Minibinder substitutions against an RNA 2',3'-cyclic phosphodiesterase

A lone tryptophan stood out among the arginines, lysines and histidines of the binding site on this target, the RNA 2',3'-cyclic phosphodiesterase of Glaciecola sp. All structures and outcomes here were computed, and none was checked by experiment.

Target sequence: MRLFIGLGFSHQVLGQISTYRNKALLPDSKNVAVSNFHITLCFLGSIDNNRFHQLESLHEQLSQIQMQAFSLELDKSGYWAKPKIQFIAPSVEPLALINLQHTVQSVGLDLNFPIEKRPYRPHVTLQRKVNAPSVPLFQPNITCEFNTFSLYESVSGATGVKYIKRQTYPCAN

Starting 66-residue minibinder: NNSDDNEVYILTVQQFEDYLKEEGGFTSEEVDELVASAIDMGFLIPGKNPDNSVFRMTKAQLKSFL

Structure prediction before any mutation:
Amino acid sequence: MRLFIGLGFSHQVLGQISTYRNKALLPDSKNVAVSNFHITLCFLGSIDNNRFHQLESLHEQLSQIQMQAFSLELDKSGYWAKPKIQFIAPSVEPLALINLQHTVQSVGLDLNFPIEKRPYRPHVTLQRKVNAPSVPLFQPNITCEFNTFSLYESVSGATGVKYIKRQTYPCAN
Amino acid sequence: NNSDDNEVYILTVQQFEDYLKEEGGFTSEEVDELVASAIDMGFLIPGKNPDNSVFRMTKAQLKSFL
């Protein structure tokens, strides 16, 4: 199974991101399904059955995280040529986001998940297999509020990749 | 007109991820984006569980991710 920890969006924000993409970007690239929009905090990797016991320890550690709520503005559009993705991102990264990412990453490292130590680049992937950068007609201006984070499983569905929310944190109780 | 470009490769998800890291020099986060692309393009043949799923790609299709 392929796992990551991330931030999901409300229906309203998903609609705003979808509307931005439809108005500002060319439609000739592989669009990410609207329900799949997210911000990755930490990629945990492909985990086989021999590592399933780590999931129980991961849940226990993630349940202990005291997340500070924050607001995020998605206000820039970008392109990364190497993975060939078109994305949107915040130009200003709130301290609460950076602290959450660092804490989540530290939990994964302490539990021996195959996590690479590199600068965190929060983004929302809008299109994949984009062979040349698309200059957006305008920059986004989308405000998001976050007070939870989730463990996701990446699976193959009938129409492509799907992200299944396995658990949301903080837990009730 | 390279007949080797039509040669079909069968890779586990892990083998494809390792190929991207070793041959493409991609980070794990970049690999995740590329794996998602390959799934969306219909290259993954589902198994009964994730360990049984395999990518089926021609050599040309495989090289297109690099």

The binder met the target mainly through its second helix and the loop before it. Each candidate was made from the current lead, initially the starting design, and compared with it. Substitution positions always refer to the binder.

1. E to K at position 29 and V to I at position 35: a far worse binder, as predicted. In helix 2, the binder's E29 had made no lasting contact, while V35 had rested against target R2. The candidate had no reliable pose, so its contacts could not be read. A lysine may have been unwelcome near so many positive charges, but neither substitution was tested alone. Both were dropped.

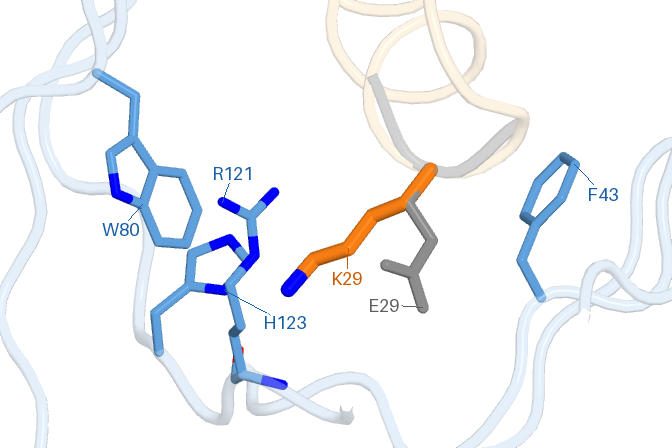
E to K at position 29, laid onto the earlier design's pose near target F43, W80, R121 and H123, with the old side chain gray, the new one orange and target residues blue. Here and below, any dashes link polar atoms that lie close in one sampled model; the text follows the consensus of the predictions, so the two can differ.

2. The mutant carried D to F at position 32; predicted target binding was enhanced. This helix 2 aspartate had formed a salt bridge with target R2 and touched F43. Phenylalanine gave up the bridge and nestled against target F4, F43 and Y163. Burying a ring among aromatic neighbors apparently outweighed the lost charge pair, along with the loss of binder E33's hydrogen bond to target H123. This became the current lead.

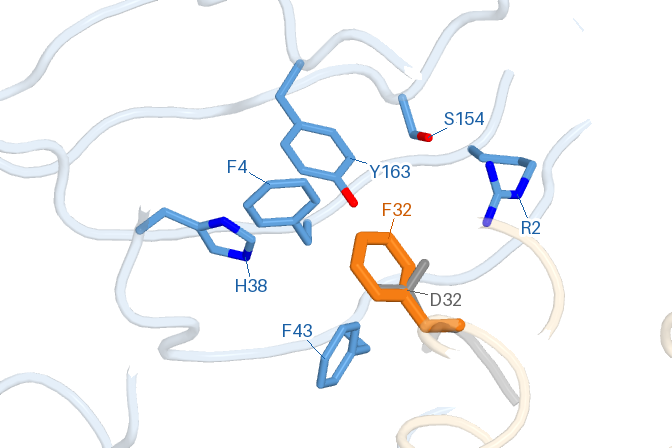
D to F at position 32, with target R2, F4, F43 and Y163.

3. With E to D at position 30 and F to D at position 32, the modelled grip on the target loosened sharply. The shorter acid at 30 still lay against target P83. Aspartate at 32 recovered the salt bridge with target R2 but lost F4 and Y163. Removing the ring probably explained some of the decline, though position 30 may have contributed. The lead was unchanged.

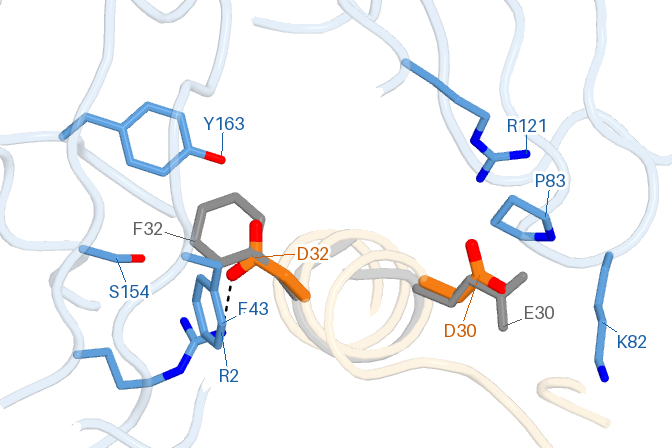
F to D at position 32 and E to D at position 30, with target R2, F43, P83 and Y163.

4. E to A at position 33: a much worse binder in the prediction. From helix 2, the glutamate had lain against target I85 and T125, hydrogen bonded to T125 and formed a salt bridge with R128. Alanine only grazed R128. Its methyl group could replace neither the reach nor the polar end of glutamate, and it was not kept.

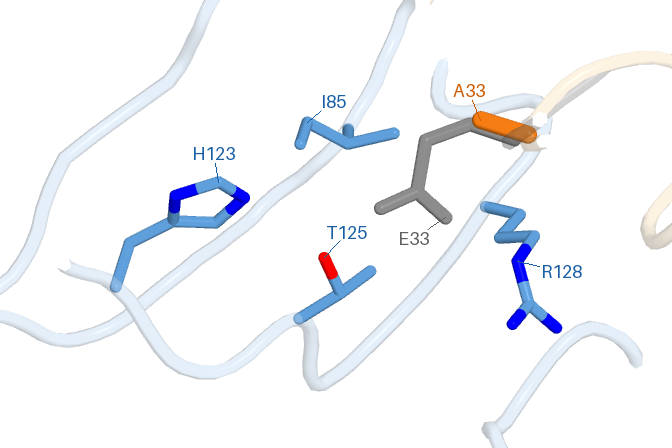
E to A at position 33, with target I85, H123, T125 and R128.

5. The mutant combined F to E at position 26 with E to H at position 33; computed target binding was greatly diminished. In the loop, binder E26 added a salt bridge to the existing contact with target K82, while the neighboring G25 lost its backbone hydrogen bond to that lysine. Binder H33 touched target P83 and I85 and hydrogen bonded to H123 and R128, but lacked the T125 contact and the R128 salt bridge. Those losses were a plausible cause, although the substitutions were not separated. Neither was retained.

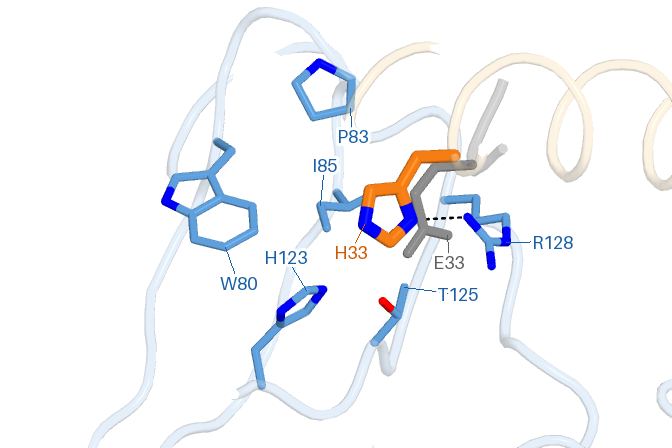
E to H at position 33, with target P83, I85, H123, T125 and R128.

6. The predicted grip of the variant with E to N at position 33 loosened greatly. Asparagine merely brushed target F43 and R128, and binder A36 and S37 also lost touch with R128. A shorter, neutral amide evidently could not stand in for the carboxylate. The lead kept its glutamate.

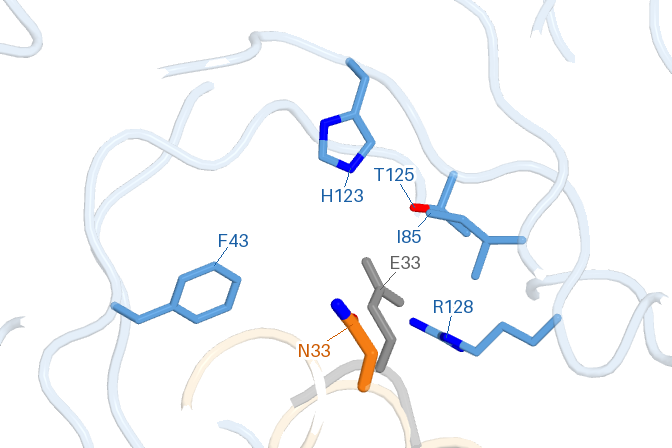
E to N at position 33, with target F43, I85, T125 and R128.

7. E to M at position 29 and S to D at position 64: a better binder, by prediction. In the current lead, E29 touched target F43; methionine extended that contact to W80 and H123. In helix 3, S64 had hydrogen bonded to target K129, which D64 hardly reached. A flexible, nonpolar side chain among aromatic rings was the likelier source of the gain, but it was not isolated. Both substitutions entered the new lead.

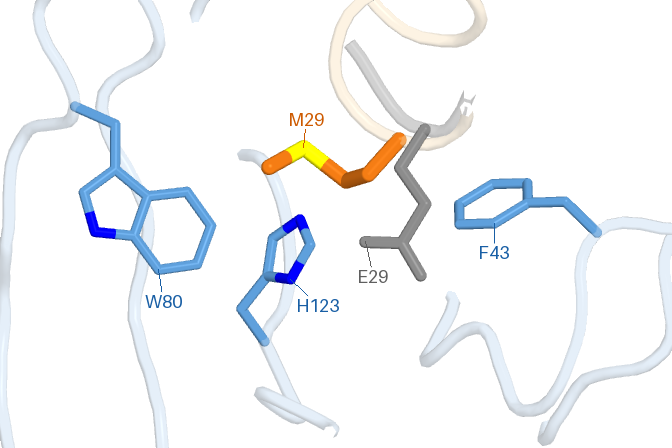
E to M at position 29, with target F43, W80 and H123.

8. The mutant had M to L at position 29 and I to F at position 39; expected target binding was diminished. Leucine met the same target residues as methionine: F43, W80 and H123. Farther along helix 2, phenylalanine kept isoleucine's contacts with target S156 and V161 but lost G160. Either the branched leucine or the bulky ring may have fitted less closely. The lead stayed as it was.

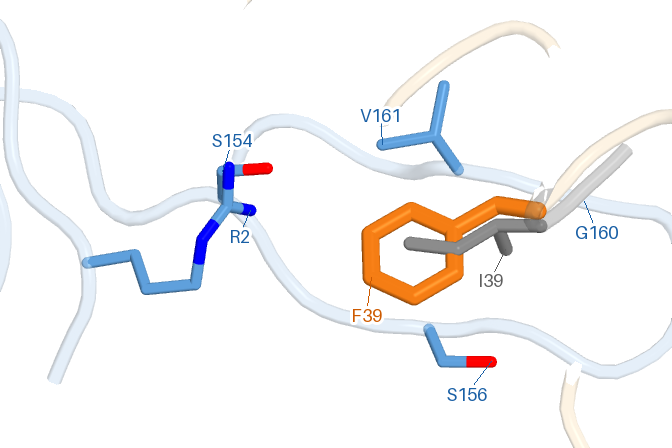
I to F at position 39, with target S156, G160 and V161.

9. With E to D at position 33, the computed grip on the target loosened severely. Aspartate still touched target I85 and paired with R128, but lost the hydrogen bonds that the lead's glutamate made to H123 and T125. Since the charge was the same and the side chain only one methylene shorter, reach appeared essential here. The substitution was discarded.

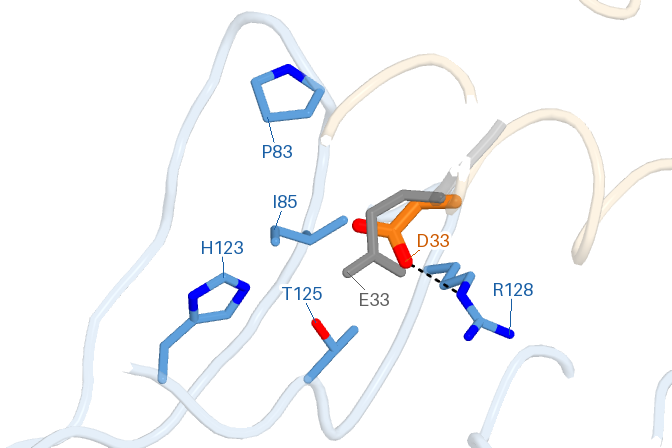
E to D at position 33, with target I85, H123, T125 and R128.

10. F to W at position 65: essentially no change in predicted binding. Both rings lay against target K129 from helix 3. The backbone hydrogen bond to K129 disappeared, as did one from binder L66 to target K84, suggesting that the binder's tail contributed little. Phenylalanine stayed in the lead.

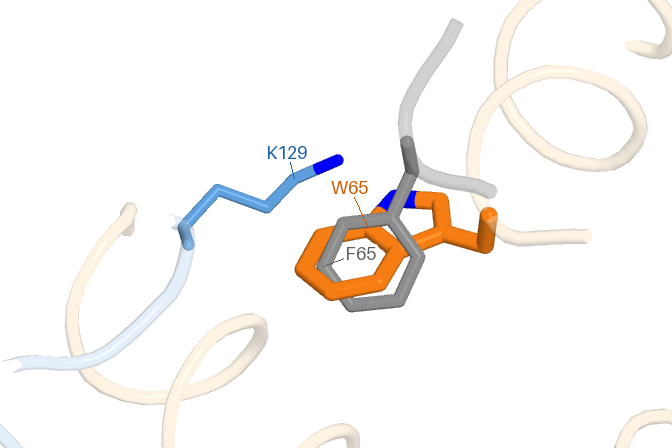
F to W at position 65, with target K129.

11. The mutant carried K to A at position 21; modelled target binding was about preserved. This helix 1 lysine had only skimmed target E116, and alanine made no persistent contact. The opposite charges had apparently been too loosely associated to matter. The substitution was not carried forward.

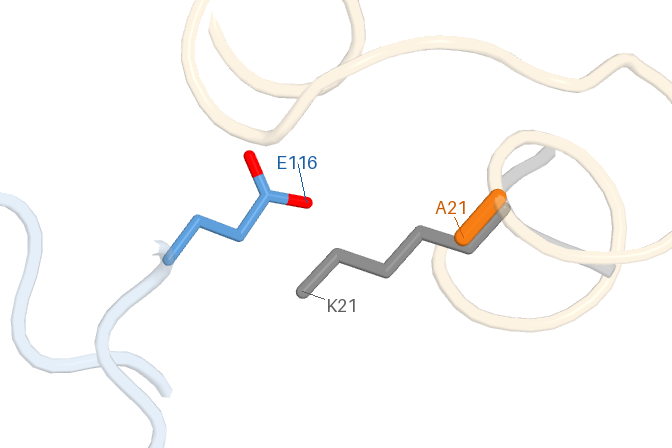
K to A at position 21, with target E116.

12. With E to F at position 33 and D to E at position 64, the predicted grip loosened drastically, and no dependable pose emerged. Binder D64 had scarcely touched target K129, whereas E33 had bonded to target H123, T125 and R128. A phenyl ring could supply none of those polar bonds, making it the likelier cause, though the two substitutions were not separated. Both were dropped.

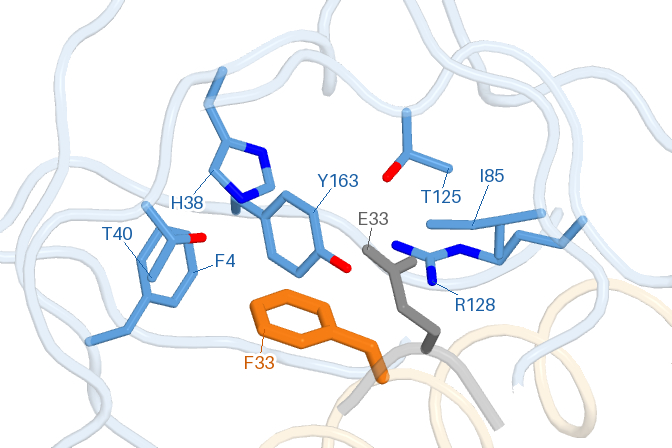
E to F at position 33, with target H38, I85, T125 and R128.

13. F to D at position 26 and E to Y at position 33: a far worse binder, as computed. The substitutions removed the loop ring that lay against target K82 and the carboxylate that paired with target R128. The pose was too uncertain to assign new contacts. The result matched the earlier replacements of E33, but position 26 could have shared the responsibility. The lead was retained.

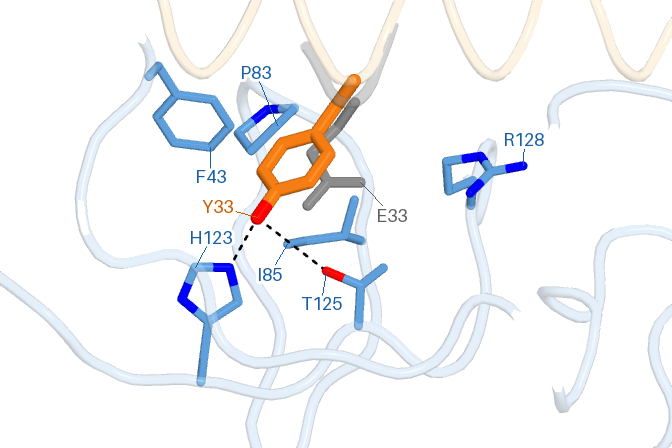
E to Y at position 33, with target I85, H123, T125 and R128.

14. The mutant had A to E at position 36; predicted target binding was roughly preserved. Alanine in helix 2 had touched only target R128. Glutamate kept that contact and added a salt bridge with target R2, contacts with V161 and Y163, and hydrogen bonds to S154 and Y163, while binder S28 lost its packing against target E116. The contacts did not explain the lack of gain; the cost of stripping water from the carboxylate may have offset them. Alanine stayed.

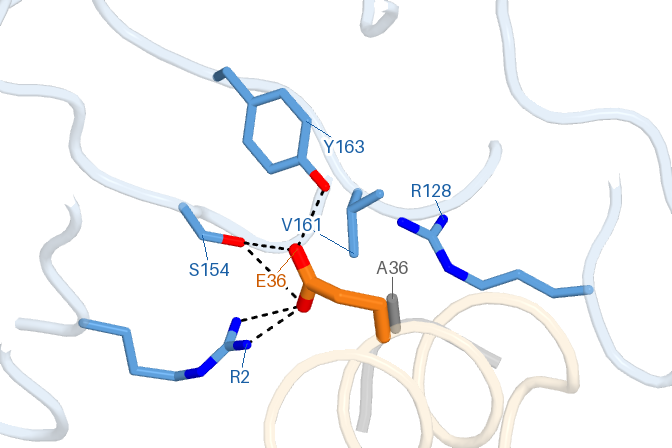
A to E at position 36, with target R2, R128, S154, V161 and Y163.

15. The modelled grip of the variant with E to I at position 17 neither tightened nor loosened appreciably. This helix 1 glutamate had bonded to target R2 and S46 in the starting design but only brushed them in the current lead. Isoleucine likewise just grazed R2, so there was probably little to lose. It was not adopted.

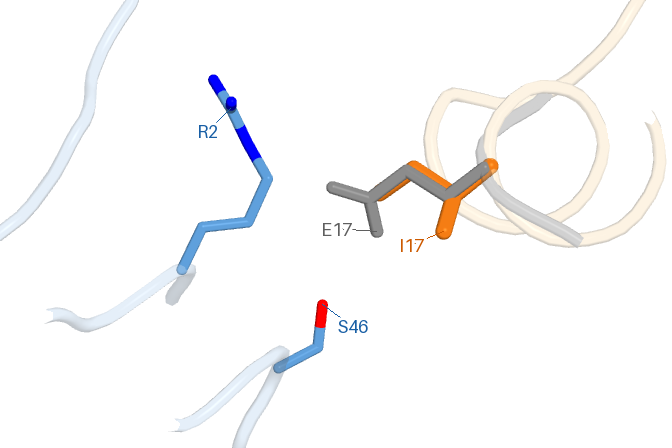
E to I at position 17, with target R2 and S46.

16. S to D at position 37: a worse binder in the model. Like serine, aspartate lay against target R128 and K129 from helix 2, but it formed no salt bridge with either. Binder E33 also lost its hydrogen bond to target H123. The added charge may have disturbed that nearby glutamate without earning a partner of its own. Serine was kept.

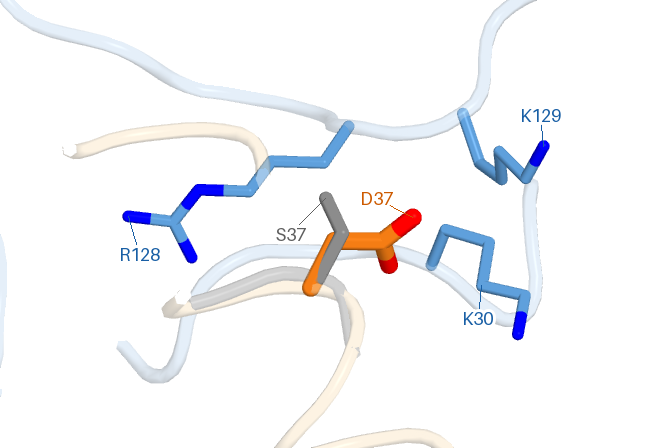
S to D at position 37, with target R128 and K129.

17. The mutant combined F to H at position 26 with T to D at position 27; predicted target binding was enhanced. In the loop, histidine kept the contact with target K82. Threonine had simply rested against target R118, whereas aspartate formed salt bridges with R118 and R121, despite lying near the like charge of E116. Binder F65 lost its contacts with target K129. The new charge pairs plausibly drove the gain, though the histidine's share was unknown. Both substitutions were kept.

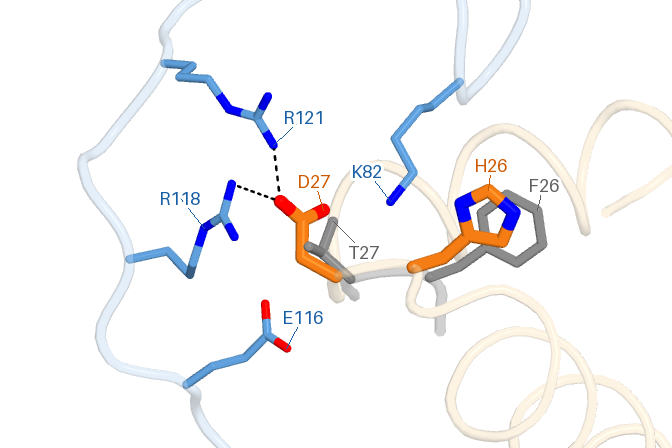
T to D at position 27 and F to H at position 26, with target K82, E116, R118 and R121.

That last candidate was the best design overall. It carried H26, D27, M29, F32 and D64, had a confidently modelled interface, and was predicted to bind far better than the starting design.

Final sequence: NNSDDNEVYILTVQQFEDYLKEEGGHDSMEVFELVASAIDMGFLIPGKNPDNSVFRMTKAQLKDFL

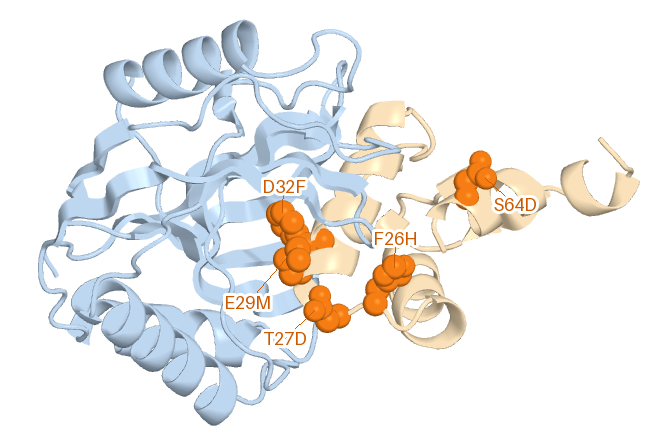
The whole final complex, with the target pale blue, the binder pale orange and the side chains that differ from the start as orange spheres.

The predictions favored a binder whose second helix combined a precisely placed acid with nonpolar neighbors. Position 33 needed glutamate, long enough to reach target T125 and H123 while pairing with R128; every candidate that replaced it fared far worse. Position 32 favored phenylalanine against target F4, H38, F43 and Y163. Methionine at 29, against target F43, W80 and H123, and aspartate at 27, beside target R118 and R121, were also favored, although each arrived with a second substitution. Isoleucine at 39 and serine at 37 were best left in place, while the substitutions at 17, 21, 36 and 65 made little difference.

The predictions argued against shorter, neutral or aromatic side chains at 33, aspartate at 32 or 37 and, less certainly, lysine at 29 or phenylalanine at 39. Although the site was rich in positive charge, an acid was not favored everywhere, and more contacts did not by themselves mean stronger predicted binding.